# Substitutions in a minibinder against the endonuclease UvsE

The target is the UV DNA damage repair endonuclease UvsE, from the Bacteroidota/Chlorobiota group: MRLRHLGYACQNLTLGTKSRTVRLANVRTETLIPVITQNLEDVERALRWNLEHGLRFFRISSDLIPFGPMDVFPFDWEEAFAWKLKSIRKLVRKEKLRVTSHPGQYTVLNSPRPEVVDASVDELEHQARVLRAMDPKGTMTLHVGGAYGDKPAALERFEQNLARLSDDARQRLAIENDDTTWDLPEVVELAERTGLRVIPDLFHHLVFPDDTLPDEELAELLERAAATWGRGVMKLHLSSQKPGTRVSHADFLDMDDVDRLLALMDRVGDADAPYDVMLEAKRKEKAVLEVRRYLETGERPARALPMETVEEAG

The starting design is a minibinder of 68 residues: MNEKKKKEYEEAAEEQAKKLIDYSEKEAFEKFAKFWDEKFGDEADSDEAKYAGSVFMHFLRKFKDEAK

Here is the predicted structure of the unmutated complex.
């Protein structure tokens, strides 16, 4: 498969964009409107900056509409921000941008507690609504969740609770392998049973305890993951290990990790079939531009580690 | 994933929902929000507050329905 787009998540550090919020006691129309106005303006600023720099792939914050999933949310935010949402959607369609989201770690569809599952369904429906307003093809990423001392029962709950999602939310949903609980083989098998899409995270796979696959087996697994996208464009996640940690993301990418992903994907599917990569580095757009320069020139960064050279690690 | 934090927030939400069953949903949420901001507001992020608030409302509805 052929690399198409490199993307980054939530914040543009060069522009100083933010995802602004309020305290829970201040969930009121008059406090929320200014905050959401600035959040949505910053999304459009980031998208326009991305285009100016040849970037077309962006993950929005899951918190653009603070407390938007909650029943106590005091107004119709889709109606109130219709003009701004339409402006963003037109830009996304005209310029062929890709917009995605990733609900946070508190979205747990496989929880054994029904009230937690109810809150997780509300979050996923909210994220699907935000994506529908910005990118008709936009997808959202979900982890399978916890094991809860019984992985088979946790999978059964996940599959049962999928049926609670609207068709729109379910069609946008993609599942990602994590670094501890649900490995890439398990996620691919679940996707094949449920019709969900798979987002392979190569870093999570490589740091997963006791999970070693020869490159041939990993390429076959990535072929199965690619098949879950059908006519859509496959998304992958890539990060590099923060020095001195097991699972933390570095500030930048190690170019050996970039080379490894590209070499694996050259063995996967049709040579002309596109895929996109979300770079999960703490330096956001700066890390993406560094990787792009490496891919264009073959020149590696002077730093020995994928971190800021001016500051000490830690 | 911080399983201890998730459990703490779930337990606090459940406990408060039991105490606030006799209030309207709006009044109960306002009281929960004050409790939350006082106890966790300086350390918790907006995702944590959203999680706890959402879970609180679902517990509150569950307990109100059981009391019928």
């Amino acid at each position: 498969m052929r690399l198409r787009h490199l993307g980054y998540a939530c914040q543009n550090l060069t522009l100083g964009t933010k995802s602004r919020t309020v305290r829970l006691a201040n969930v009121r129309t008059e406090t929320l409107i200014p905050v959401i106005t600035q959040n949505l303006e910053d999304v459009e600023r980031a998208l326009r900056w991305n285009l100016e720099h040849g970037l077309r792939f962006f993950r929005i914050s899951s918190d653009l509409i603070p407390f938007g999933p909650m029943d106590v949310f005091p107004f119709d935010w889709e109606e109130a921000f219709a003009w701004k949402l339409k402006s963003i959607r037109k830009l996304v369609r005209k310029e062929k941008l890709r917009v995605t989201s990733h609900p946070g770690q508190y979205t747990v569809l496989n929880s054994p507690r029904p009230e937690v599952v109810d809150a997780s369904v509300d979050e996923l429906e909210h994220q699907a609504r935000v994506l529908r307003a910005m990118d008709p093809k936009g997808t959202m990423t979900l982890h399978v969740g916890g094991a809860y001392g019984d992985k088979p029962a946790a999978l059964e709950r996940f599959e049962q609770n999928l049926a609670r999602l609207s068709d729109d939310a379910r069609q946008r949903l993609a599942i990602e392998n994590d670094d501890t609980t649900w490995d890439l083989p398990e996620v691919v098998e679940l996707a094949e049973r449920t019709g969900l899409r798979v987002i392979p995270d190569l870093f999570h796979h490589l740091v997963f305890p006791d999970d070693t696959l020869p490159d041939e087996e990993l390429a076959e697994l990535l072929e199965r993951a690619a098949a879950t996208w059908g006519r859509g464009v496959m998304k992958l996640h890539l990060s590099s290990q923060k020095p001195g940690t097991r699972v933390s993301h570095a500030d930048f990418l190690d170019m050996d990790d970039v080379d490894r992903l590209l070499a694996l994907m050259d063995r996967v599917g049709d040579a002309d079939a596109p895929y996109d990569v979300m770079l999960e580095a703490k330096r956001k757009e700066k890390a993406v531009l560094e990787v792009r320069r490496y891919l264009e020139t073959g020149e590696r960064p002077a730093r020995a580690l994928p971190m800021e050279t001016v500051e000490e690690a830690g | 994933m911080n399983e201890k934090k998730k459990k703490e927030y779930e337990e606090a939400a459940e406990e408060q929902a039991k105490k606030l069953i006799d209030y309207s949903e709006k009044e109960a949420f306002e009281k929960f929000a004050k409790f939350w901001d006082e106890k966790f507001g300086d350390e918790a992020d907006s995702d944590e507050a959203k999680y706890a608030g959402s879970v609180f409302m679902h517990f509150l509805r569950k307990f109100k329905d059981e009391a019928k």

The target site combines a loop around Arg23, Leu24 and Ala25, neighbouring loops bearing Asp63, Phe67, Met70, Tyr106 and Arg113, and a largely acidic helical stretch from Glu115 to Glu123. The binder's helix 2 lies against the Leu24 loop, helix 3 spans much of the remaining site, and helix 1 reaches Tyr106 and Arg113. All structures and outcomes here come from computation, and no affinity has been measured. Substitutions are always in the binder, and each trial is made from and compared with the best design so far.

## The Tyr106 edge and the central loops

Trial 1 changes Lys6 to Thr and Asp47 to Glu, and predicted binding is improved. Thr6 remains against target Tyr106. Asp47 sat near the similarly negative target Asp63, whereas the longer Glu47 grazes target Ser62, Gly104 and Tyr106. Relief of repulsion is a plausible reason, although neither substitution is tested alone. Both are carried forward.

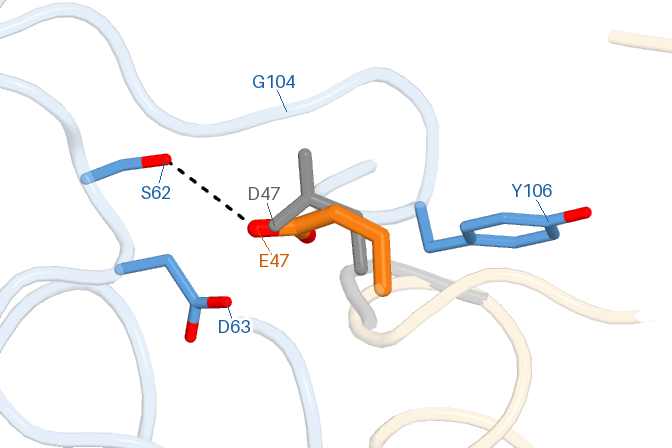
Asp47 to Glu beside target Ser62, Asp63, Gly104 and Tyr106, with the old side chain gray, the new one orange and target residues blue. Here and below, any dashes link polar atoms that lie close in one sampled model; a bond that most other predictions lack is treated as absent in the text.

In trial 2, Ala33 to Glu is expected to reduce affinity greatly. The alanine, in helix 2, fits against target Leu24 and Ala25, and with glutamate no reliable complex is predicted. This close, nonpolar spot probably cannot accommodate a longer, charged side chain.

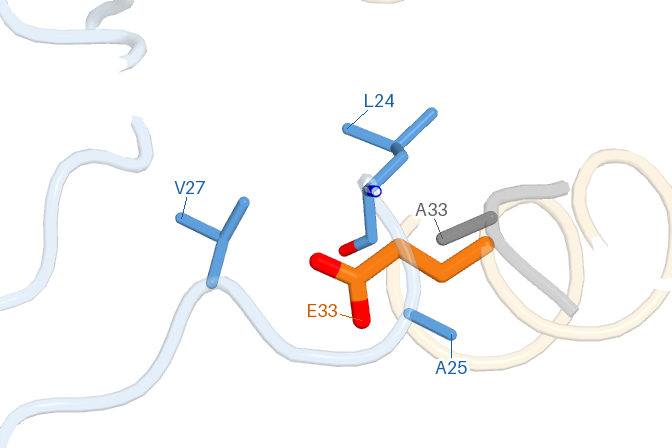
Ala33 to Glu, with target Leu24, Ala25 and Val27.

Trial 3 combines Met1 to Tyr with Lys50 to Phe, and predicted binding is weaker. At the N-terminus, Tyr1 keeps a backbone hydrogen bond to target Gln105 and trades contact with Tyr106 for Val108 and a hydrogen bond to Tyr148. In helix 3, Phe50 still meets target Phe67, Pro69 and Met70 but cannot form the lysine's salt bridge to Glu123. Lysine may suit this position because it offers both a hydrocarbon stem and a charged tip. Neither substitution is kept.

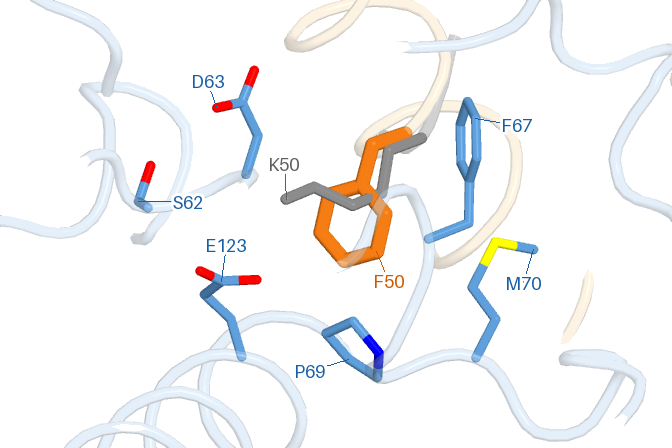
Lys50 to Phe among target Phe67, Pro69, Met70 and Glu123.

## Helix 2 and the Leu24 loop

For trial 4, Phe29 to Met with Asp37 to Phe, the predicted effect is strongly negative. Phe29 rested on a hydrophobic patch formed by target Leu24, Met70 and Val72, while Asp37 hydrogen-bonded to the backbone of Leu24 and Ala25. The variant cannot be placed on the target with confidence, and either loss could be responsible.

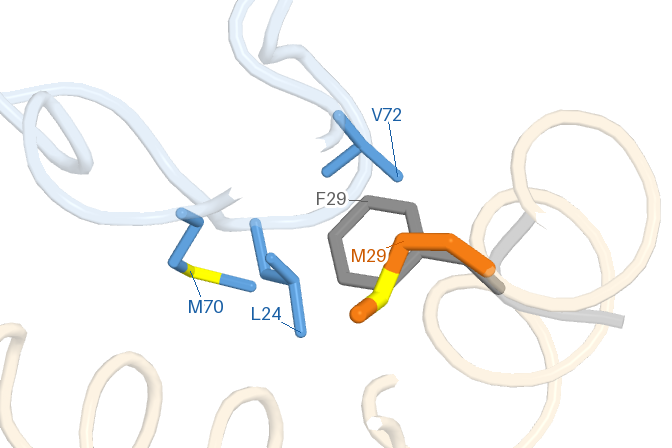
Phe29 to Met, with target Leu24, Met70 and Val72.

Trial 5 changes only Asp37 to Trp, and predicted binding is much weaker. Tryptophan touches target Arg23 but loses the hydrogen bonds to the Leu24 and Ala25 backbone. The salt bridge from binder Asp42 to Arg23 also disappears. A small carboxylate can accept hydrogen bonds from a loop's exposed amide groups, which probably explains why a large aromatic ring is a poor replacement.

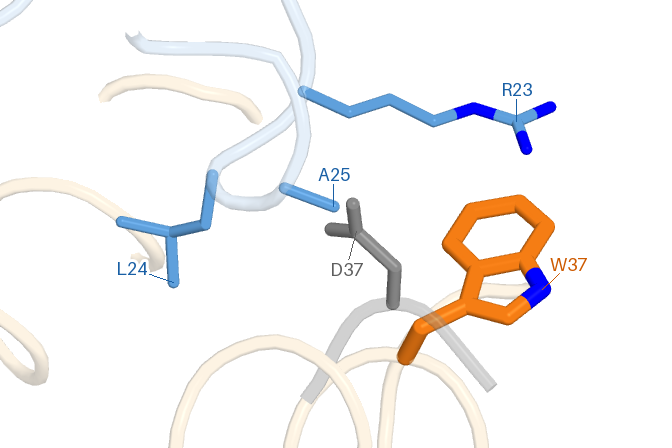
Asp37 to Trp beside target Arg23, Leu24 and Ala25.

With Met1 to Asn and Gly41 to Trp, trial 6 is far inferior by the score. Asn1 gives up the methionine's contacts with target Gln105 and Tyr106. Gly41 only brushed target Arg23, whereas Trp41 lies against Val22 and Arg23, and binder Asp42 again loses its salt bridge. Bulk at the end of helix 2 may disturb that pairing, but the N-terminal loss could matter too.

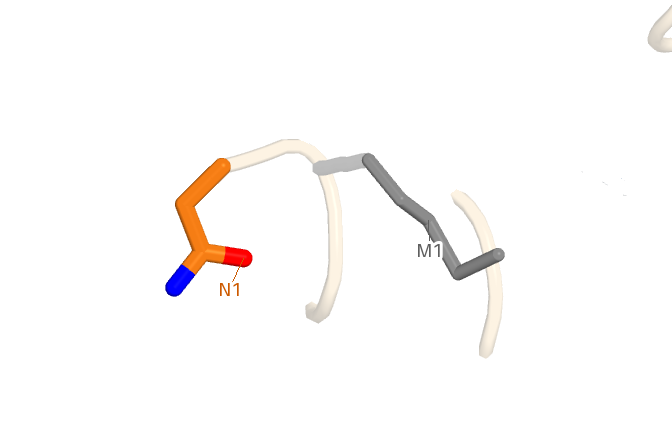
Met1 to Asn, with the earlier binder superposed on the new pose and no target residue near enough to draw.

Trial 7, Phe29 to Glu with Trp36 to Phe, greatly reduces predicted binding. Both original rings contact target Leu24, and the variant yields no dependable binding geometry. Placing a charge against the Leu24, Met70 and Val72 patch is a likely cost, and the smaller ring at position 36 may add to it.

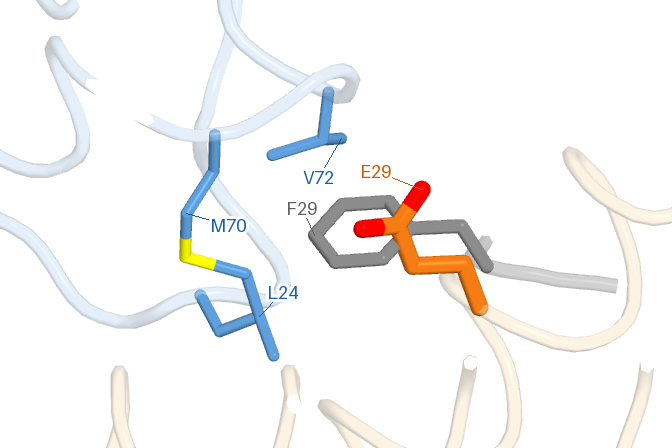
Phe29 to Glu, with target Leu24, Met70 and Val72.

## Helix 3 and the neighbouring loops

Trial 8 pairs Ala33 to Gly with Tyr51 to Glu and is expected to reduce affinity. Gly33 loses the alanine's contact with target Leu24 and Ala25. Tyr51 lay against target Tyr106 and Val116, but the binder now adopts a different pose, in which Glu51 forms a salt bridge to Arg113 and hydrogen bonds to Ser111 and Tyr148. The new polar contacts apparently do not repay the lost nonpolar fit.

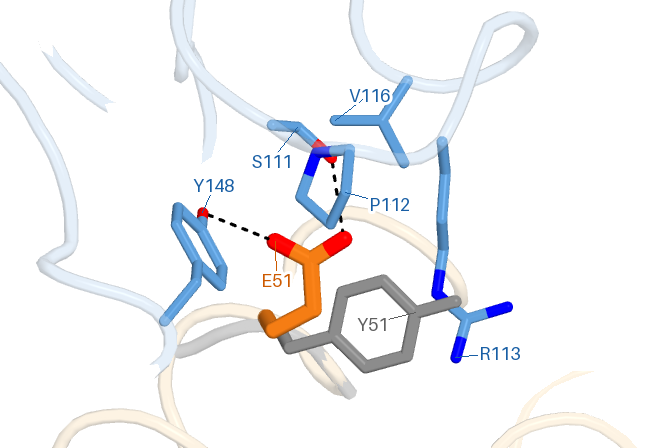
Tyr51 to Glu near target Ser111, Arg113, Val116 and Tyr148, with the earlier binder superposed on the new pose.

In trial 9, Ser46 to Gly and Ala49 to His leave predicted binding essentially unchanged. Gly46 lacks the serine's hydrogen bond to target Asp63. His49 retains contact with target Phe67 and reaches Arg23 and Leu24, hydrogen-bonding to the Leu24 backbone. Binder Asp37 loses its own bond to that backbone but gains a salt bridge to Arg23. Gains and losses may cancel, and the pair is not retained.

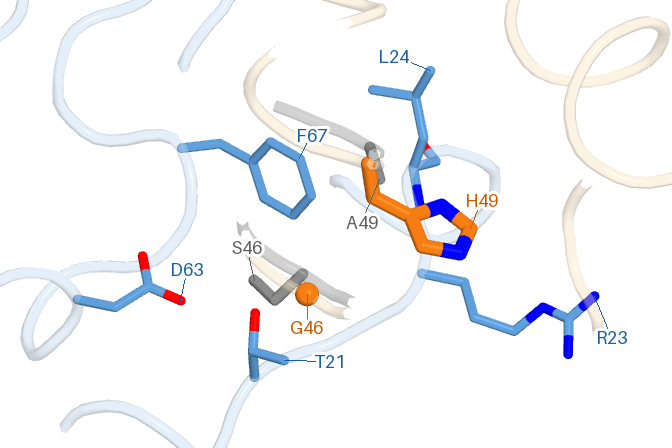
Ala49 to His and Ser46 to Gly, with target Thr21, Arg23, Leu24, Asp63 and Phe67.

Ala49 to Tyr, in trial 10, has a large negative predicted effect. The alanine sat against target Phe67, and with tyrosine the model finds no convincing complex. Because histidine was tolerated alongside Gly46, the position can accept some growth. Tyrosine may simply be too long for the space between Phe67 and the Leu24 loop.

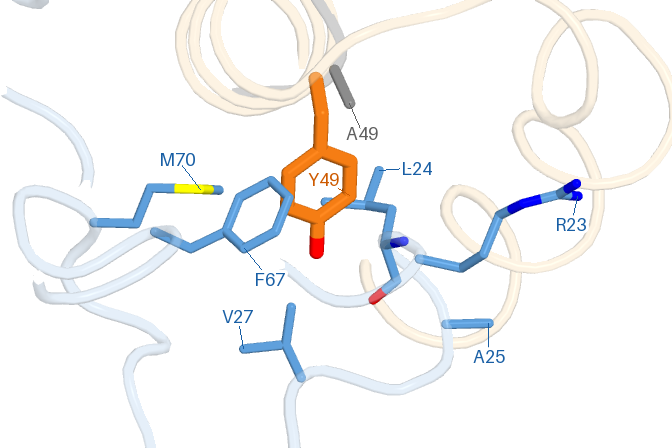
Ala49 to Tyr, with the variant superposed on the earlier pose near target Arg23, Leu24, Phe67 and Met70.

## The target's Arg23 and Arg113

Trial 11 changes Asp42 to Ser, and predicted binding is reduced. The aspartate, in helix 2, forms a salt bridge with target Arg23, while the neutral serine makes only marginal contact. No other contact changes, which suggests that the charge pair itself contributes.

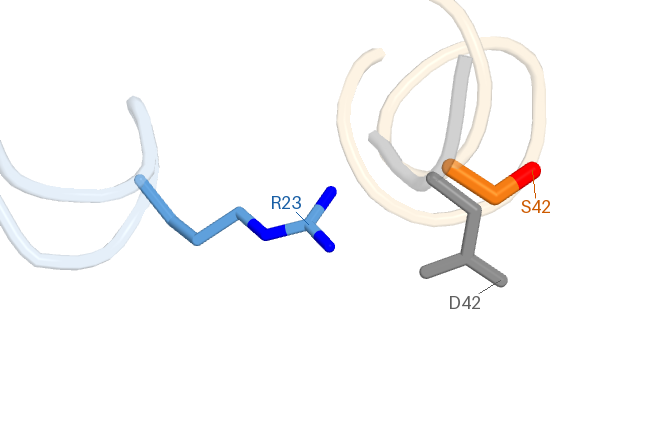
Asp42 to Ser beside target Arg23.

In trial 12, Glu10 to Arg is expected to enhance affinity. This helix 1 substitution replaces a salt bridge to target Arg113 with contact between positively charged side chains, and binder Glu48 regains a hydrogen bond to target Tyr106 that was lost in trial 1. The contacts at position 10 do not readily explain the result, though arginines can stack and the nearby target helix is acidic. Arg10 joins Thr6 and Glu47 in the best design so far.

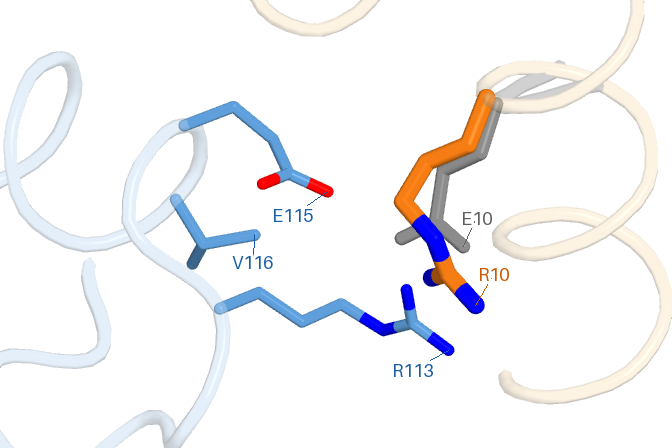
Glu10 to Arg, with target Arg113, Glu115 and Val116.

## Contacts with Tyr106, Asp71 and the acidic helix

Trial 13 makes Glu48 to Tyr and Arg61 to Asn, both in helix 3, and predicted binding is much weaker. Tyr48 preserves both the hydrogen bond and the close contact with target Tyr106. Asn61 loses the arginine's salt bridge to target Asp71 and finds no lasting partner. That is the most visible loss, but the pair does not establish it as the cause.

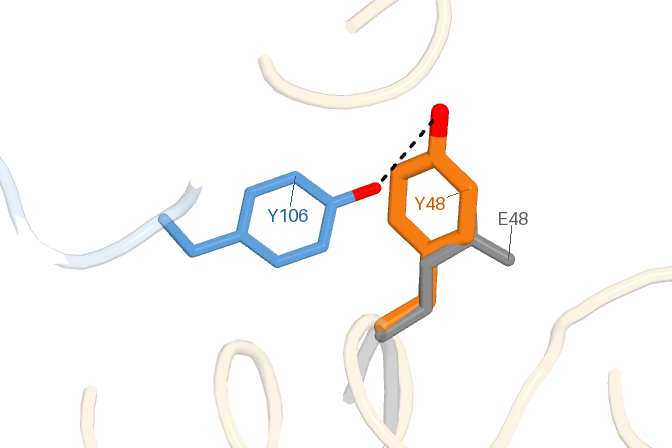
Glu48 to Tyr beside target Tyr106.

After Thr6 to Ile and Arg61 to Gln in trial 14, predicted binding is about the same. Ile6 meets target Tyr106 more fully than threonine did, while Gln61 also gives up the salt bridge to target Asp71. Unless isoleucine compensates, that bridge is dispensable, so its loss alone is a doubtful explanation for trial 13. Thr6 and Arg61 stay.

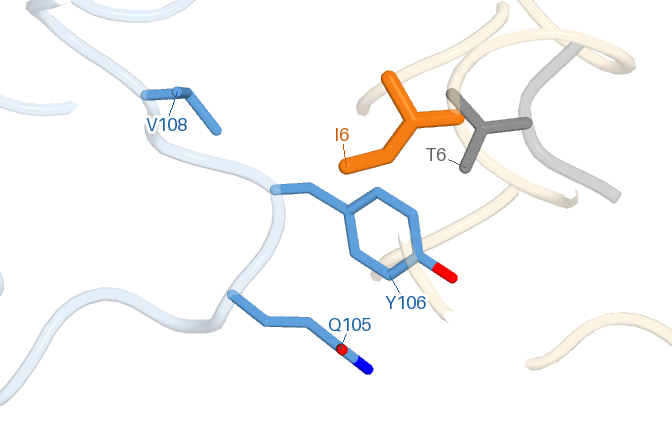
Thr6 to Ile, with target Gln105, Tyr106 and Val108.

The predicted effect of His58 to Thr, in trial 15, is negative. Histidine contacts target Pro114 and Glu115 and hydrogen-bonds to Asp118. Threonine touches Glu115 and Asp118 without that bond, probably because it is too short to serve as a donor to this acidic helix.

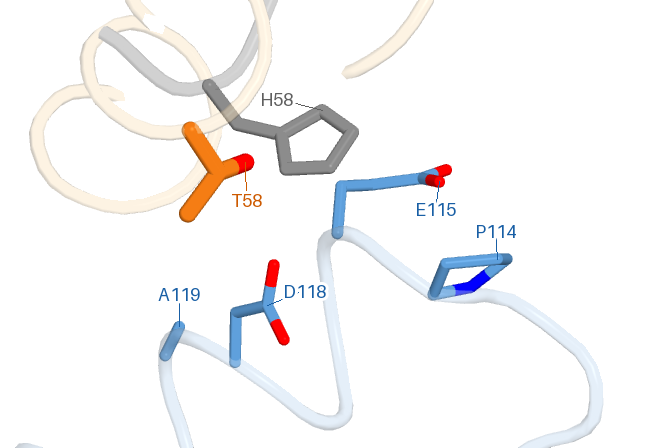
His58 to Thr, with target Pro114, Glu115, Asp118 and Ala119.

Trial 16 changes Phe59 to Met, and predicted binding is stronger. Both side chains lie against target Glu115. The neighbouring binder His58 shifts from target Pro114 toward Asp118 and Ala119, losing its hydrogen bond to Asp118 but donating one to Asp122 in the resulting model. The flexible methionine may let helix 3 settle more comfortably, although the contacts offer no clear explanation. Met59 is carried forward.

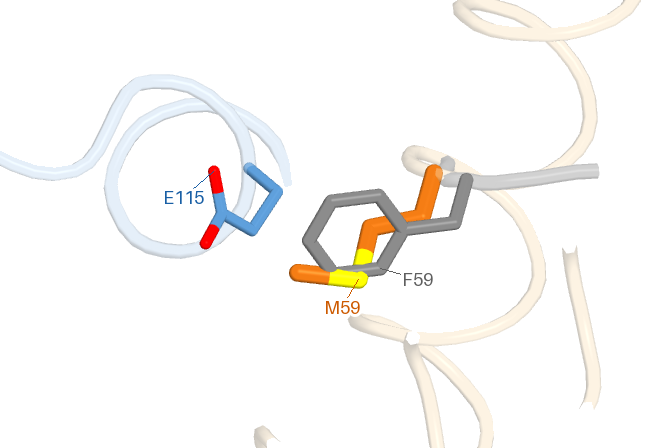
Phe59 to Met beside target Glu115.

With Glu47 to Phe in trial 17, predicted binding shows no clear change. Phenylalanine keeps the contact with target Tyr106 and adds one with Asp63. The position therefore seems not to need a negative charge, nor to benefit from a ring, and Glu47 remains.

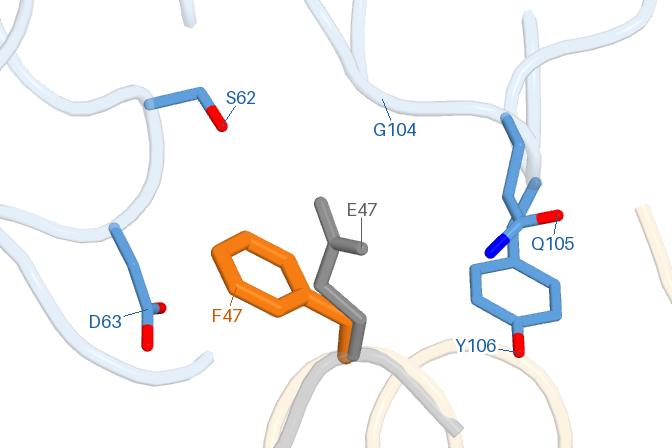
Glu47 to Phe, with target Ser62, Asp63, Gly104, Gln105 and Tyr106.

## The complete interface

The best design overall comes from trial 16 and carries Lys6 to Thr, Glu10 to Arg, Asp47 to Glu and Phe59 to Met. It is far superior to the starting design by the score, and its interface is predicted with confidence.

Final sequence: MNEKKTKEYREAAEEQAKKLIDYSEKEAFEKFAKFWDEKFGDEADSEEAKYAGSVFMHMLRKFKDEAK

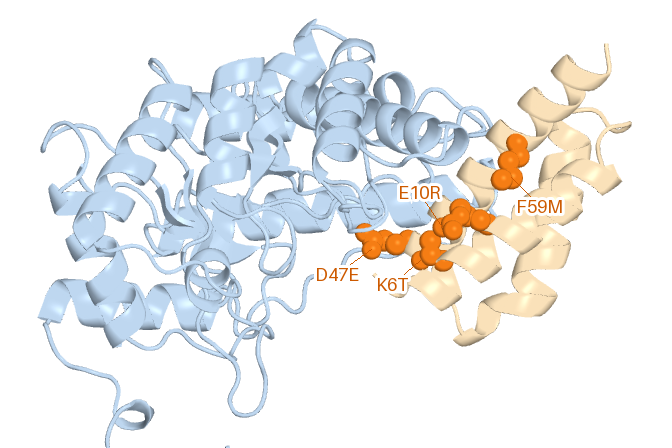
The whole final complex, with the target pale blue, the binder pale orange and the side chains that differ from the start as orange spheres.

The predictions favor preserving the fit of helix 2 around the target's Leu24 loop. This means a small nonpolar side chain at binder position 33, aspartate at 37 for the loop backbone, and an acid at 42 for Arg23. Binder Phe29, Trp36 and Tyr51 cover hydrophobic target surface and appear worth keeping, as does the compact Gly41, although each was changed only in combination.

Along the target's acidic helix, the predictions favor a hydrogen-bond donor with the reach of His58, methionine over phenylalanine at 59 and, less certainly, lysine at 50 for Glu123. Beside target Arg113, arginine is preferred to glutamate at binder position 10, so charge pairing alone is an unreliable guide. Positions 6, 47 and 61 appear to allow some variety. The substitutions the predictions most clearly disfavor put a charge at 33 or a large ring at 37 or 49, where the binder approaches the target's loops closely.